Biochemist: Which surface does this 65-residue minibinder cover on its target, a TCTP domain-containing protein from Trichoplax?

The target sequence is: MIVFKDVFNDQEIFSDGIPYVLKDDLYYEIEGKMTSEVTDIPESAIGGNASAEVADETSEASSVSGINFVLANRLEKIDLTKKEFQSYIKVYMKKLLGYLEENSPDRVSVFKKGASAMVPKILNTFKDWDFYMGESKDSTCLLVLVNFREDGITPFGIVWKDGVNQEKY

The starting binder is: PSDEIREMIEDLLEFIEYELGEDEFEELEEVLFDNVDDEDEIIELFEFALFDDDSSIADFIERLQ

Here is the predicted structure of the unmutated complex.
Amino acid sequence: MIVFKDVFNDQEIFSDGIPYVLKDDLYYEIEGKMTSEVTDIPESAIGGNASAEVADETSEASSVSGINFVLANRLEKIDLTKKEFQSYIKVYMKKLLGYLEENSPDRVSVFKKGASAMVPKILNTFKDWDFYMGESKDSTCLLVLVNFREDGITPFGIVWKDGVNQEKY
Amino acid sequence: PSDEIREMIEDLLEFIEYELGEDEFEELEEVLFDNVDDEDEIIELFEFALFDDDSSIADFIERLQ
Repeated sequence: MIVFKDVFNDQEIFSDGIPYVLKDDLYYEIEGKMTSEVTDIPESAIGGNASAEVADETSEASSVSGINFVLANRLEKIDLTKKEFQSYIKVYMKKLLGYLEENSPDRVSVFKKGASAMVPKILNTFKDWDFYMGESKDSTCLLVLVNFREDGITPFGIVWKDGVNQEKY
Repeated sequence: PSDEIREMIEDLLEFIEYELGEDEFEELEEVLFDNVDDEDEIIELFEFALFDDDSSIADFIERLQ
């Protein structure tokens, strides 16, 4: 089992328990699924769920739970305005660059060029992105960027490669 | 510039607005909208904005050359 931990606070962000790919030697893309499973125990919900017509796909929307990798890694959504994200990403990117210059200087060129291409794309589509913190709830460290595929129902997560360390367990 | 390029320029200007004086910002805004229609040039300016410390408007103007 491989666990990916935030380089700054050592918090688990995700693991190889859910499919992911490395793209452009720059970021991991976590392939998510909406959780559609609901506990169908009639005894606990005899007044509400006994009808069964109301139990279609609506139950997962009310709890903000529903993305498997968010639940599995105990990620917590944070609401950011575009200006707040801009302030965050400036600080985080410089912090990560400084970390790479000290610890992985061969990564600096790929990271700088890659981030400079990707950040504008995120800003251009800002309203489509959600942001998630690791379990420590430290919003100054890595945020998982979450969006949906063109089908509008398949979620995915973005994690900067250089923002996490792999640990084998 | 296309609508996409125009929006990227607006994002860049918003990204750096706190680092500039009012006159410098207006000069940069005019230069960008008049001269930039290439995504790659905007990306280079974002690299400057993300990773260079305390950059002045002069550095951004020079990058347009």

Structural biologist: It covers a helical surface with hydrophobic side chains and many lysines, mainly using its first and third helices. Residues we number 82 or higher are the target's, and lower numbers are the binder's. All structures and outcomes here are computed, not measured. Each round is compared with the parent sequence, the best design so far.

Biochemist: The first round is D11E+F51Y. Asp11 forms a salt bridge with Lys82 and touches Leu123, while Phe51 rests against Met93, Leu97, Phe111, Lys112 and Ala115. Is predicted binding better or worse?

Structural biologist: Worse. Glu11 keeps the old contacts and adds Asn124, but Tyr51 loses Ala115. A hydroxyl may suit that greasy pocket poorly, though either substitution could be responsible.

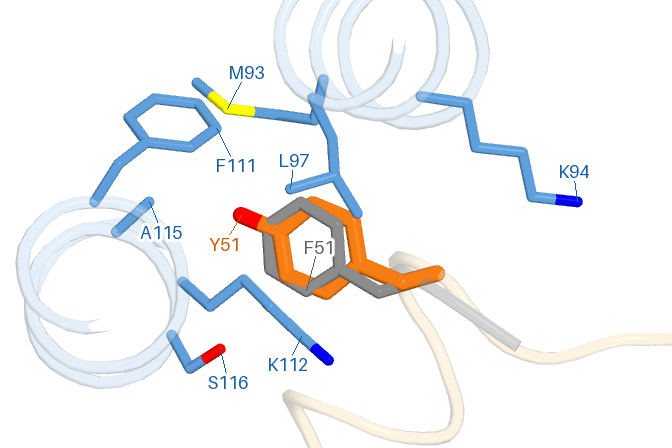
F51Y near target Met93, Leu97, Phe111 and Ala115, with the old side chain gray, the new one orange and target residues blue. These views use one predicted model apiece and draw its polar contacts as dashes; some don't hold up in repeat predictions, and the text doesn't count them.

Biochemist: Phe15 lies against Gln86, Ile89, Lys90 and Leu123, with a backbone hydrogen bond to Lys90, and Glu47 touches Ser116. How would F15K+E47G change engagement?

Structural biologist: It greatly weakens predicted engagement, and the binder has no reliable placement. Lysine brings positive charge to a partly hydrophobic, lysine-rich site, and glycine can destabilize a helix, so both are suspects.

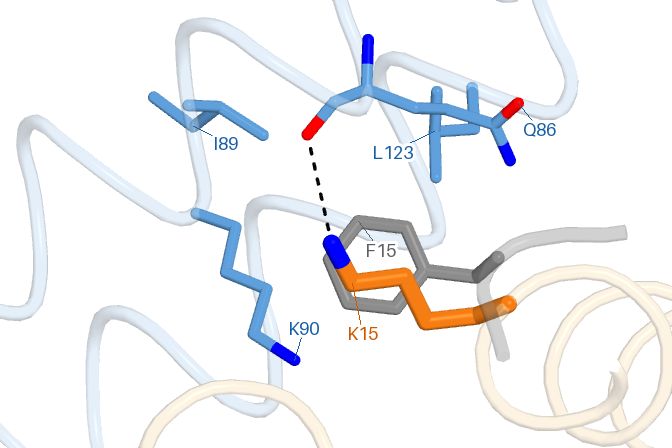
F15K beside target Gln86, Ile89, Lys90 and Leu123.

Biochemist: Would F51L alone, in the pocket around Met93 and Phe111, disrupt binding?

Structural biologist: Yes, predicted binding is severely disrupted. Leu51 keeps Met93, Leu97 and Lys112 but misses Phe111 and Ala115. Elsewhere, Leu50 picks up Ile89, and Tyr18 loses its hydrogen bond to Lys83. I infer that the pocket needs phenylalanine's reach and shape as well as its hydrophobicity.

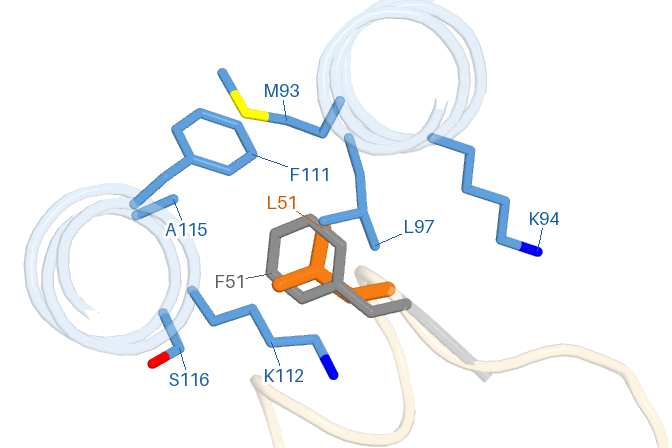
F51L among target Met93, Leu97, Phe111, Lys112 and Ala115.

Biochemist: Loop residue Glu19 only grazes Lys90, and Glu47 sits against Ser116. Is E19N+E47Y expected to keep, gain or lose binding?

Structural biologist: It is likely to keep it. Asn19 meets Lys90 and hydrogen-bonds to the Gln86 backbone, while Tyr47 retains Ser116 and hydrogen-bonds to Lys112. However, Phe15 loses Ile89, and Glu17 loses its salt bridge to Lys83. Gains and losses may cancel.

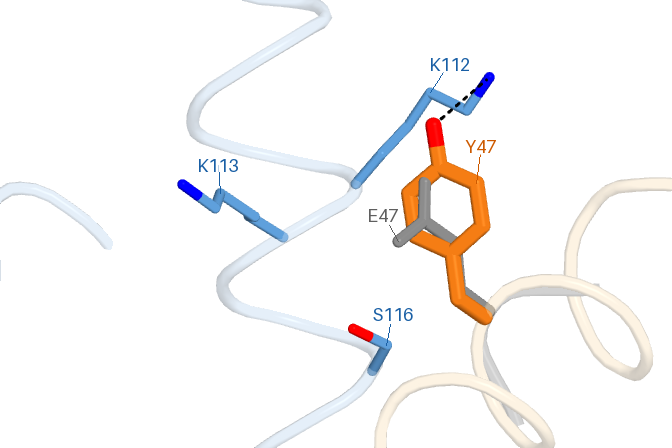
E47Y near target Lys112, Lys113 and Ser116.

Biochemist: Met8, on the first helix, just brushes Pro120. Would M8F count as affinity-maturing?

Structural biologist: Yes, it matures predicted affinity and enters the parent sequence. Phe8 lies against Pro120 and Asn124, and Asp11 gains a hydrogen bond to the Asn124 backbone. Aromatic rings stack well on proline, so this one probably covers surface that methionine left open.

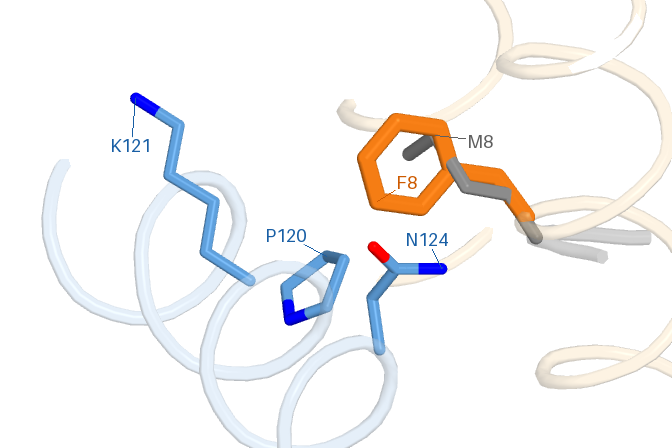
M8F near target Pro120, Lys121 and Asn124.

Biochemist: Glu14 now pairs with Lys82 and touches Gln86. If we introduced E14D, should we expect improvement?

Structural biologist: No, expect no meaningful change. The shorter Asp14 pairs with Lys83 instead and hydrogen-bonds to Gln86, while Tyr18 gains a hydrogen bond to Lys90. Trading one lysine for its neighbor seems an even exchange here.

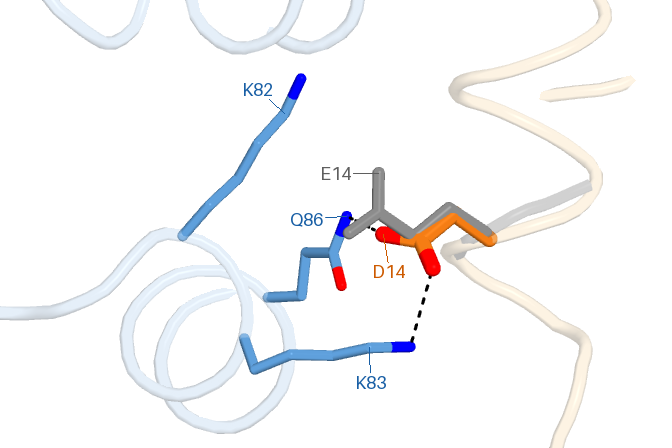
E14D near target Lys82, Lys83 and Gln86.

Biochemist: In this parent sequence, Glu19 forms a salt bridge with Lys90. Tell me whether E19D leaves binding better or worse.

Structural biologist: Neither; predicted binding is about equal. Asp19 keeps the bridge, perhaps because the flexible lysine can meet a shorter acid.

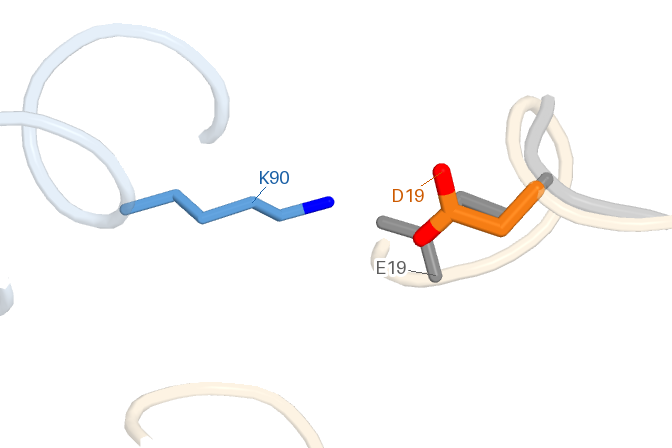
E19D beside target Lys90.

Biochemist: Glu7 hydrogen-bonds to Asn124. How would E7R change engagement?

Structural biologist: Predicted engagement is unchanged. Arg7 hardly reaches Asn124, suggesting that the original hydrogen bond contributes little.

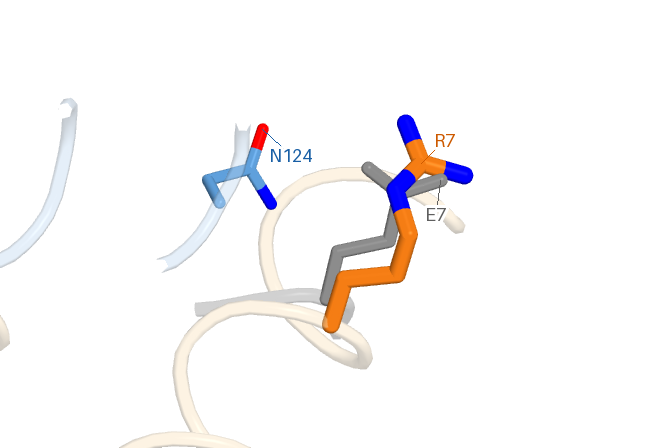
E7R beside target Asn124.

Biochemist: Neither Asp40, on the third helix, nor Phe60, on the fourth, has a lasting target contact. Would D40Q+F60Y disrupt binding?

Structural biologist: No, predicted binding looks undisturbed. Both replacements also stay clear of the target, which probably explains the tolerance.

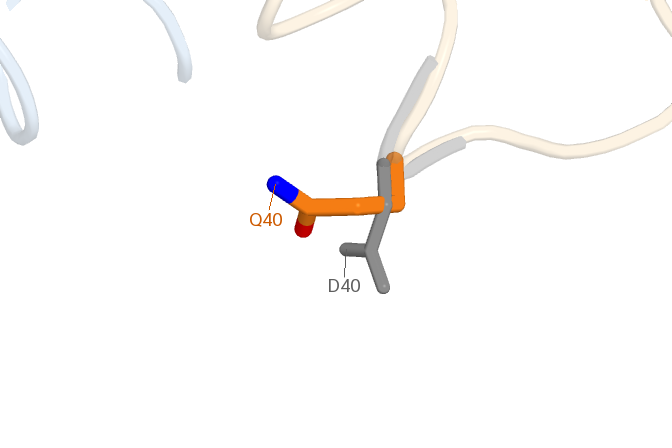
D40Q, with no target residue close enough to draw.

Biochemist: Asp11 pairs with Lys82, touches Leu123 and hydrogen-bonds to the Asn124 backbone, while Phe48 makes no steady contact. Should D11I+F48V keep, gain or lose binding?

Structural biologist: It is likely to gain binding, and both substitutions join Phe8 in the parent sequence. Ile11 gives up the polar bonds and nestles against Leu123 and Asn124; Val48 stays off the target. Phe8 adds Lys121, Phe46 adds Ser116, and Glu14 leans onto Lys82, leaving Gln86. Hydrophobic packing beside Leu123 may be worth more than the lost salt bridge, but an indirect effect of Val48 cannot be excluded.

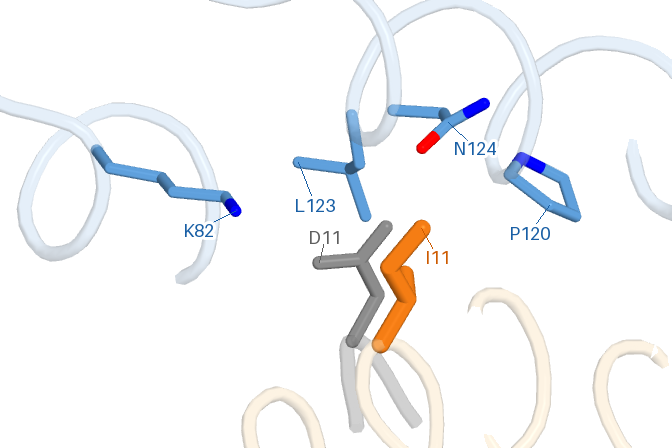
D11I near target Lys82, Pro120, Leu123 and Asn124.

Biochemist: Glu19 still pairs with Lys90. Would E19D be affinity-maturing in this background?

Structural biologist: No, it erodes predicted affinity. Asp19 retains the salt bridge, so the contacts don't explain the decline. The same substitution was neutral earlier, a warning that tolerance can depend on the parent sequence.

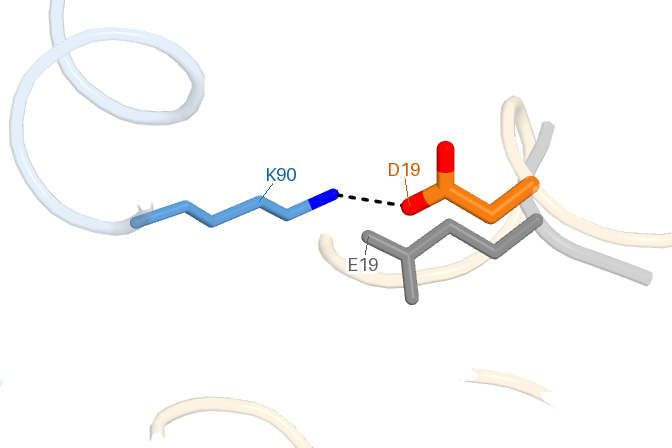
E19D next to target Lys90.

Biochemist: Asp52, in the loop after the third helix, has a backbone hydrogen bond with Lys94. Should we expect D52E to improve the binder?

Structural biologist: No, expect much the same binding. Glu52 only skims Lys94, so that bond appears dispensable.

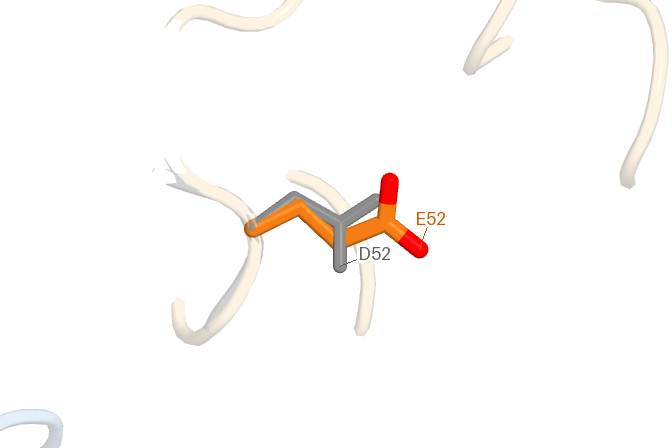
D52E, with no target residue near enough to show.

Biochemist: Glu14 rests on Lys82 and pairs with it, as Glu19 pairs with Lys90. Does E14D+E19D leave binding better or worse?

Structural biologist: Worse, in the prediction. Asp14 switches to Lys83 and Gln86, Asp19 has no steady contact, and Phe51 loses Ala115. E19D alone already hurts this parent sequence, so Asp14 need not be at fault.

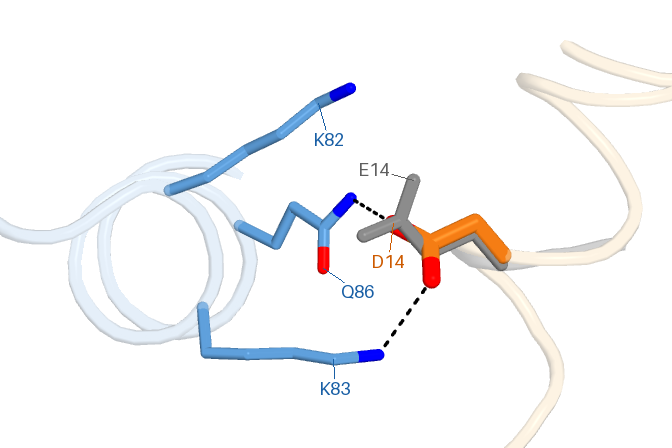
E14D alongside target Lys82, Lys83 and Gln86.

Biochemist: Ile43, on the third helix, sits against Ser116 and Ala117. How would I43V change engagement?

Structural biologist: It leaves modelled engagement unchanged. Val43 touches the same residues, so isoleucine's extra carbon seems unnecessary.

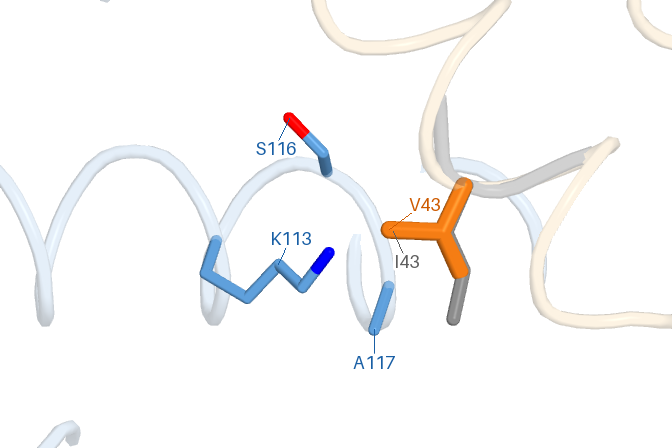
I43V near target Lys113, Ser116 and Ala117.

Biochemist: Would F15I+I43V disrupt binding? Ile43 contacts Ser116 and Ala117, and Phe15 spans Gln86, Ile89, Lys90 and Leu123.

Structural biologist: Yes, predicted binding suffers. Val43 keeps its contacts, but Ile15 misses Ile89, and Leu50 loses Met93. Since I43V alone is neutral, F15I is the likely cause: a shorter, branched side chain probably cannot fill the ring's space.

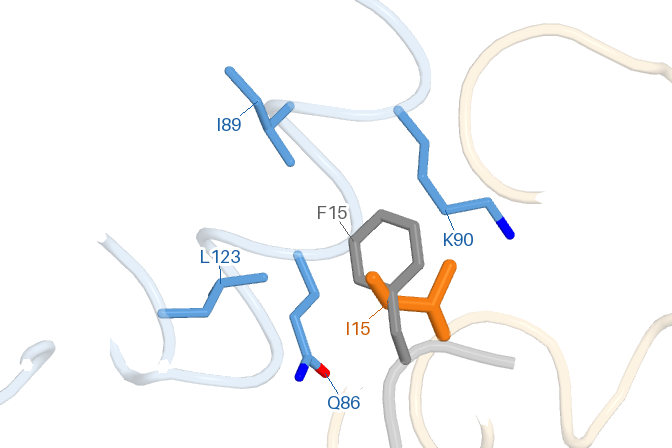
F15I among target Gln86, Ile89, Lys90 and Leu123.

Biochemist: Glu14 pairs with Lys82, while loop residue Tyr18 now scarcely touches Lys83. Is E14D+Y18F expected to keep, gain or lose binding?

Structural biologist: It is likely to lose binding. Asp14 again turns to Lys83 and Gln86, and Phe18 just grazes Lys90. Farther away, Phe8 loses Asn124, Phe51 loses Ala115, and Glu39 loses its salt bridge to Lys121. The binder may sit differently, but neither substitution is tested alone in this background.

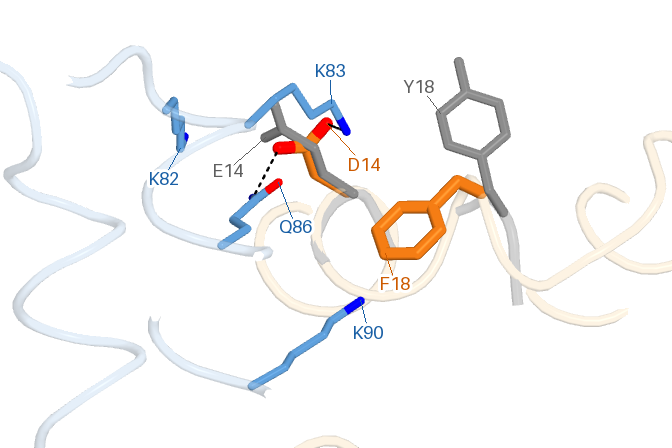
E14D+Y18F near target Lys82, Lys83, Gln86 and Lys90.

Biochemist: Glu47 now pairs with Lys112 and Lys113 and has a backbone hydrogen bond with Ser116. Leu50 lies against Met93 and Val119. Would E47D+L50F mature affinity?

Structural biologist: No, predicted affinity falls sharply. Asp47 loses Lys113. Phe50 adds Ser116 and Pro120, yet Phe8 loses Asn124, and Phe15 loses Ile89 and its hydrogen bond to Lys90. The bulkier ring may wedge the first helix away, though the shortened acid could also contribute.

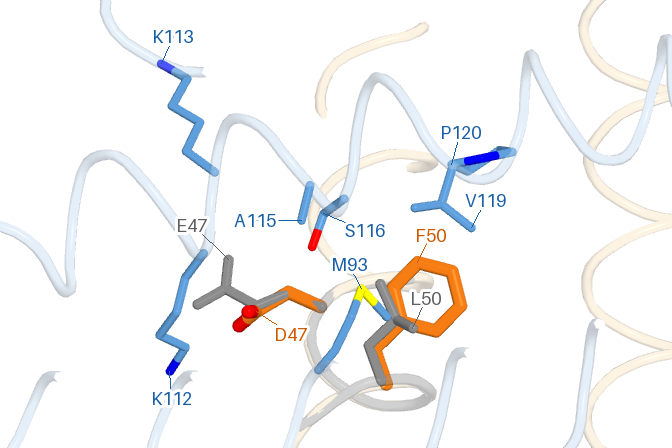
E47D+L50F near target Met93, Lys112, Lys113, Ser116, Val119 and Pro120.

Biochemist: With Glu14 on Lys82, and Ile43 on Ser116 and Ala117, should we expect improvement from E14W+I43F?

Structural biologist: No, expect no real change. Trp14 spreads over Lys82, Lys83, Gln86 and Leu123, and Phe43 shifts onto Ala117, Pro120 and Lys121. The salt bridges from positions 14 and 39 disappear, as does Leu50's contact with Met93, perhaps offsetting the added packing.

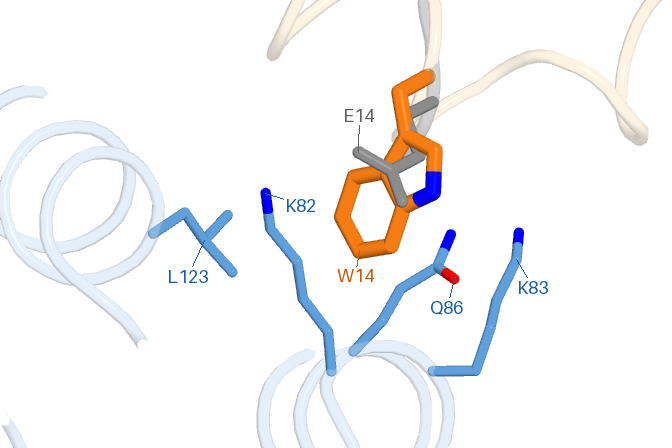
E14W near target Lys82, Lys83, Gln86 and Leu123.

Biochemist: Which design comes out best overall?

Structural biologist: The one carrying M8F+D11I+F48V. It is predicted to bind far better than the starting design, with a confidently modelled interface.

Its sequence is: PSDEIREFIEILLEFIEYELGEDEFEELEEVLFDNVDDEDEIIELFEVALFDDDSSIADFIERLQ

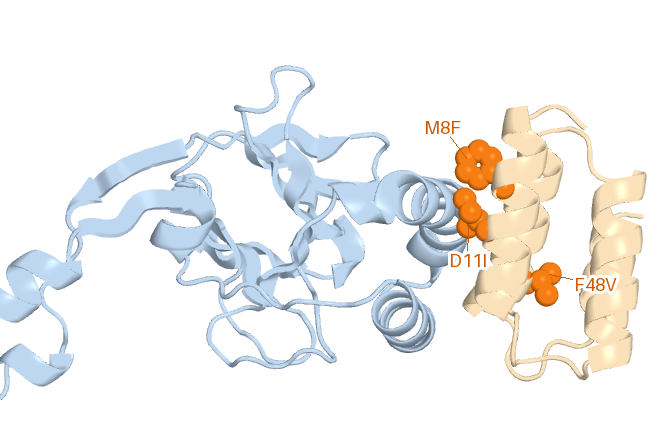
The whole final complex, with the target pale blue, the binder pale orange and the side chains that differ from the start as orange spheres.

Biochemist: So what does this target want from a binder?

Structural biologist: The predictions favor a well-fitted hydrophobic center. That means phenylalanine at 51 to reach Phe111 and Ala115, phenylalanine at 15 to reach Ile89, and an aromatic ring at 8 over Pro120. Isoleucine at 11 beside Leu123 is favored too, although it appears only together with Val48. Leu50 against Met93 and Val119, and Phe46 against Pro120 and Leu123, complete that center, while isoleucine or valine serves at 43.

Around it, the best design sets glutamates at 14, 17, 19, 39, 44 and 47 against the target's lysines, though some of these pairings look exchangeable. Positions 7, 40, 52 and 60 tolerate the substitutions tried.

The predictions argue against smaller side chains at 15 or 51, and against shortening Glu19 in the best design. From paired substitutions only, they also caution against tyrosine at 51, lysine at 15, extra bulk at 50, and glycine or aspartate at 47.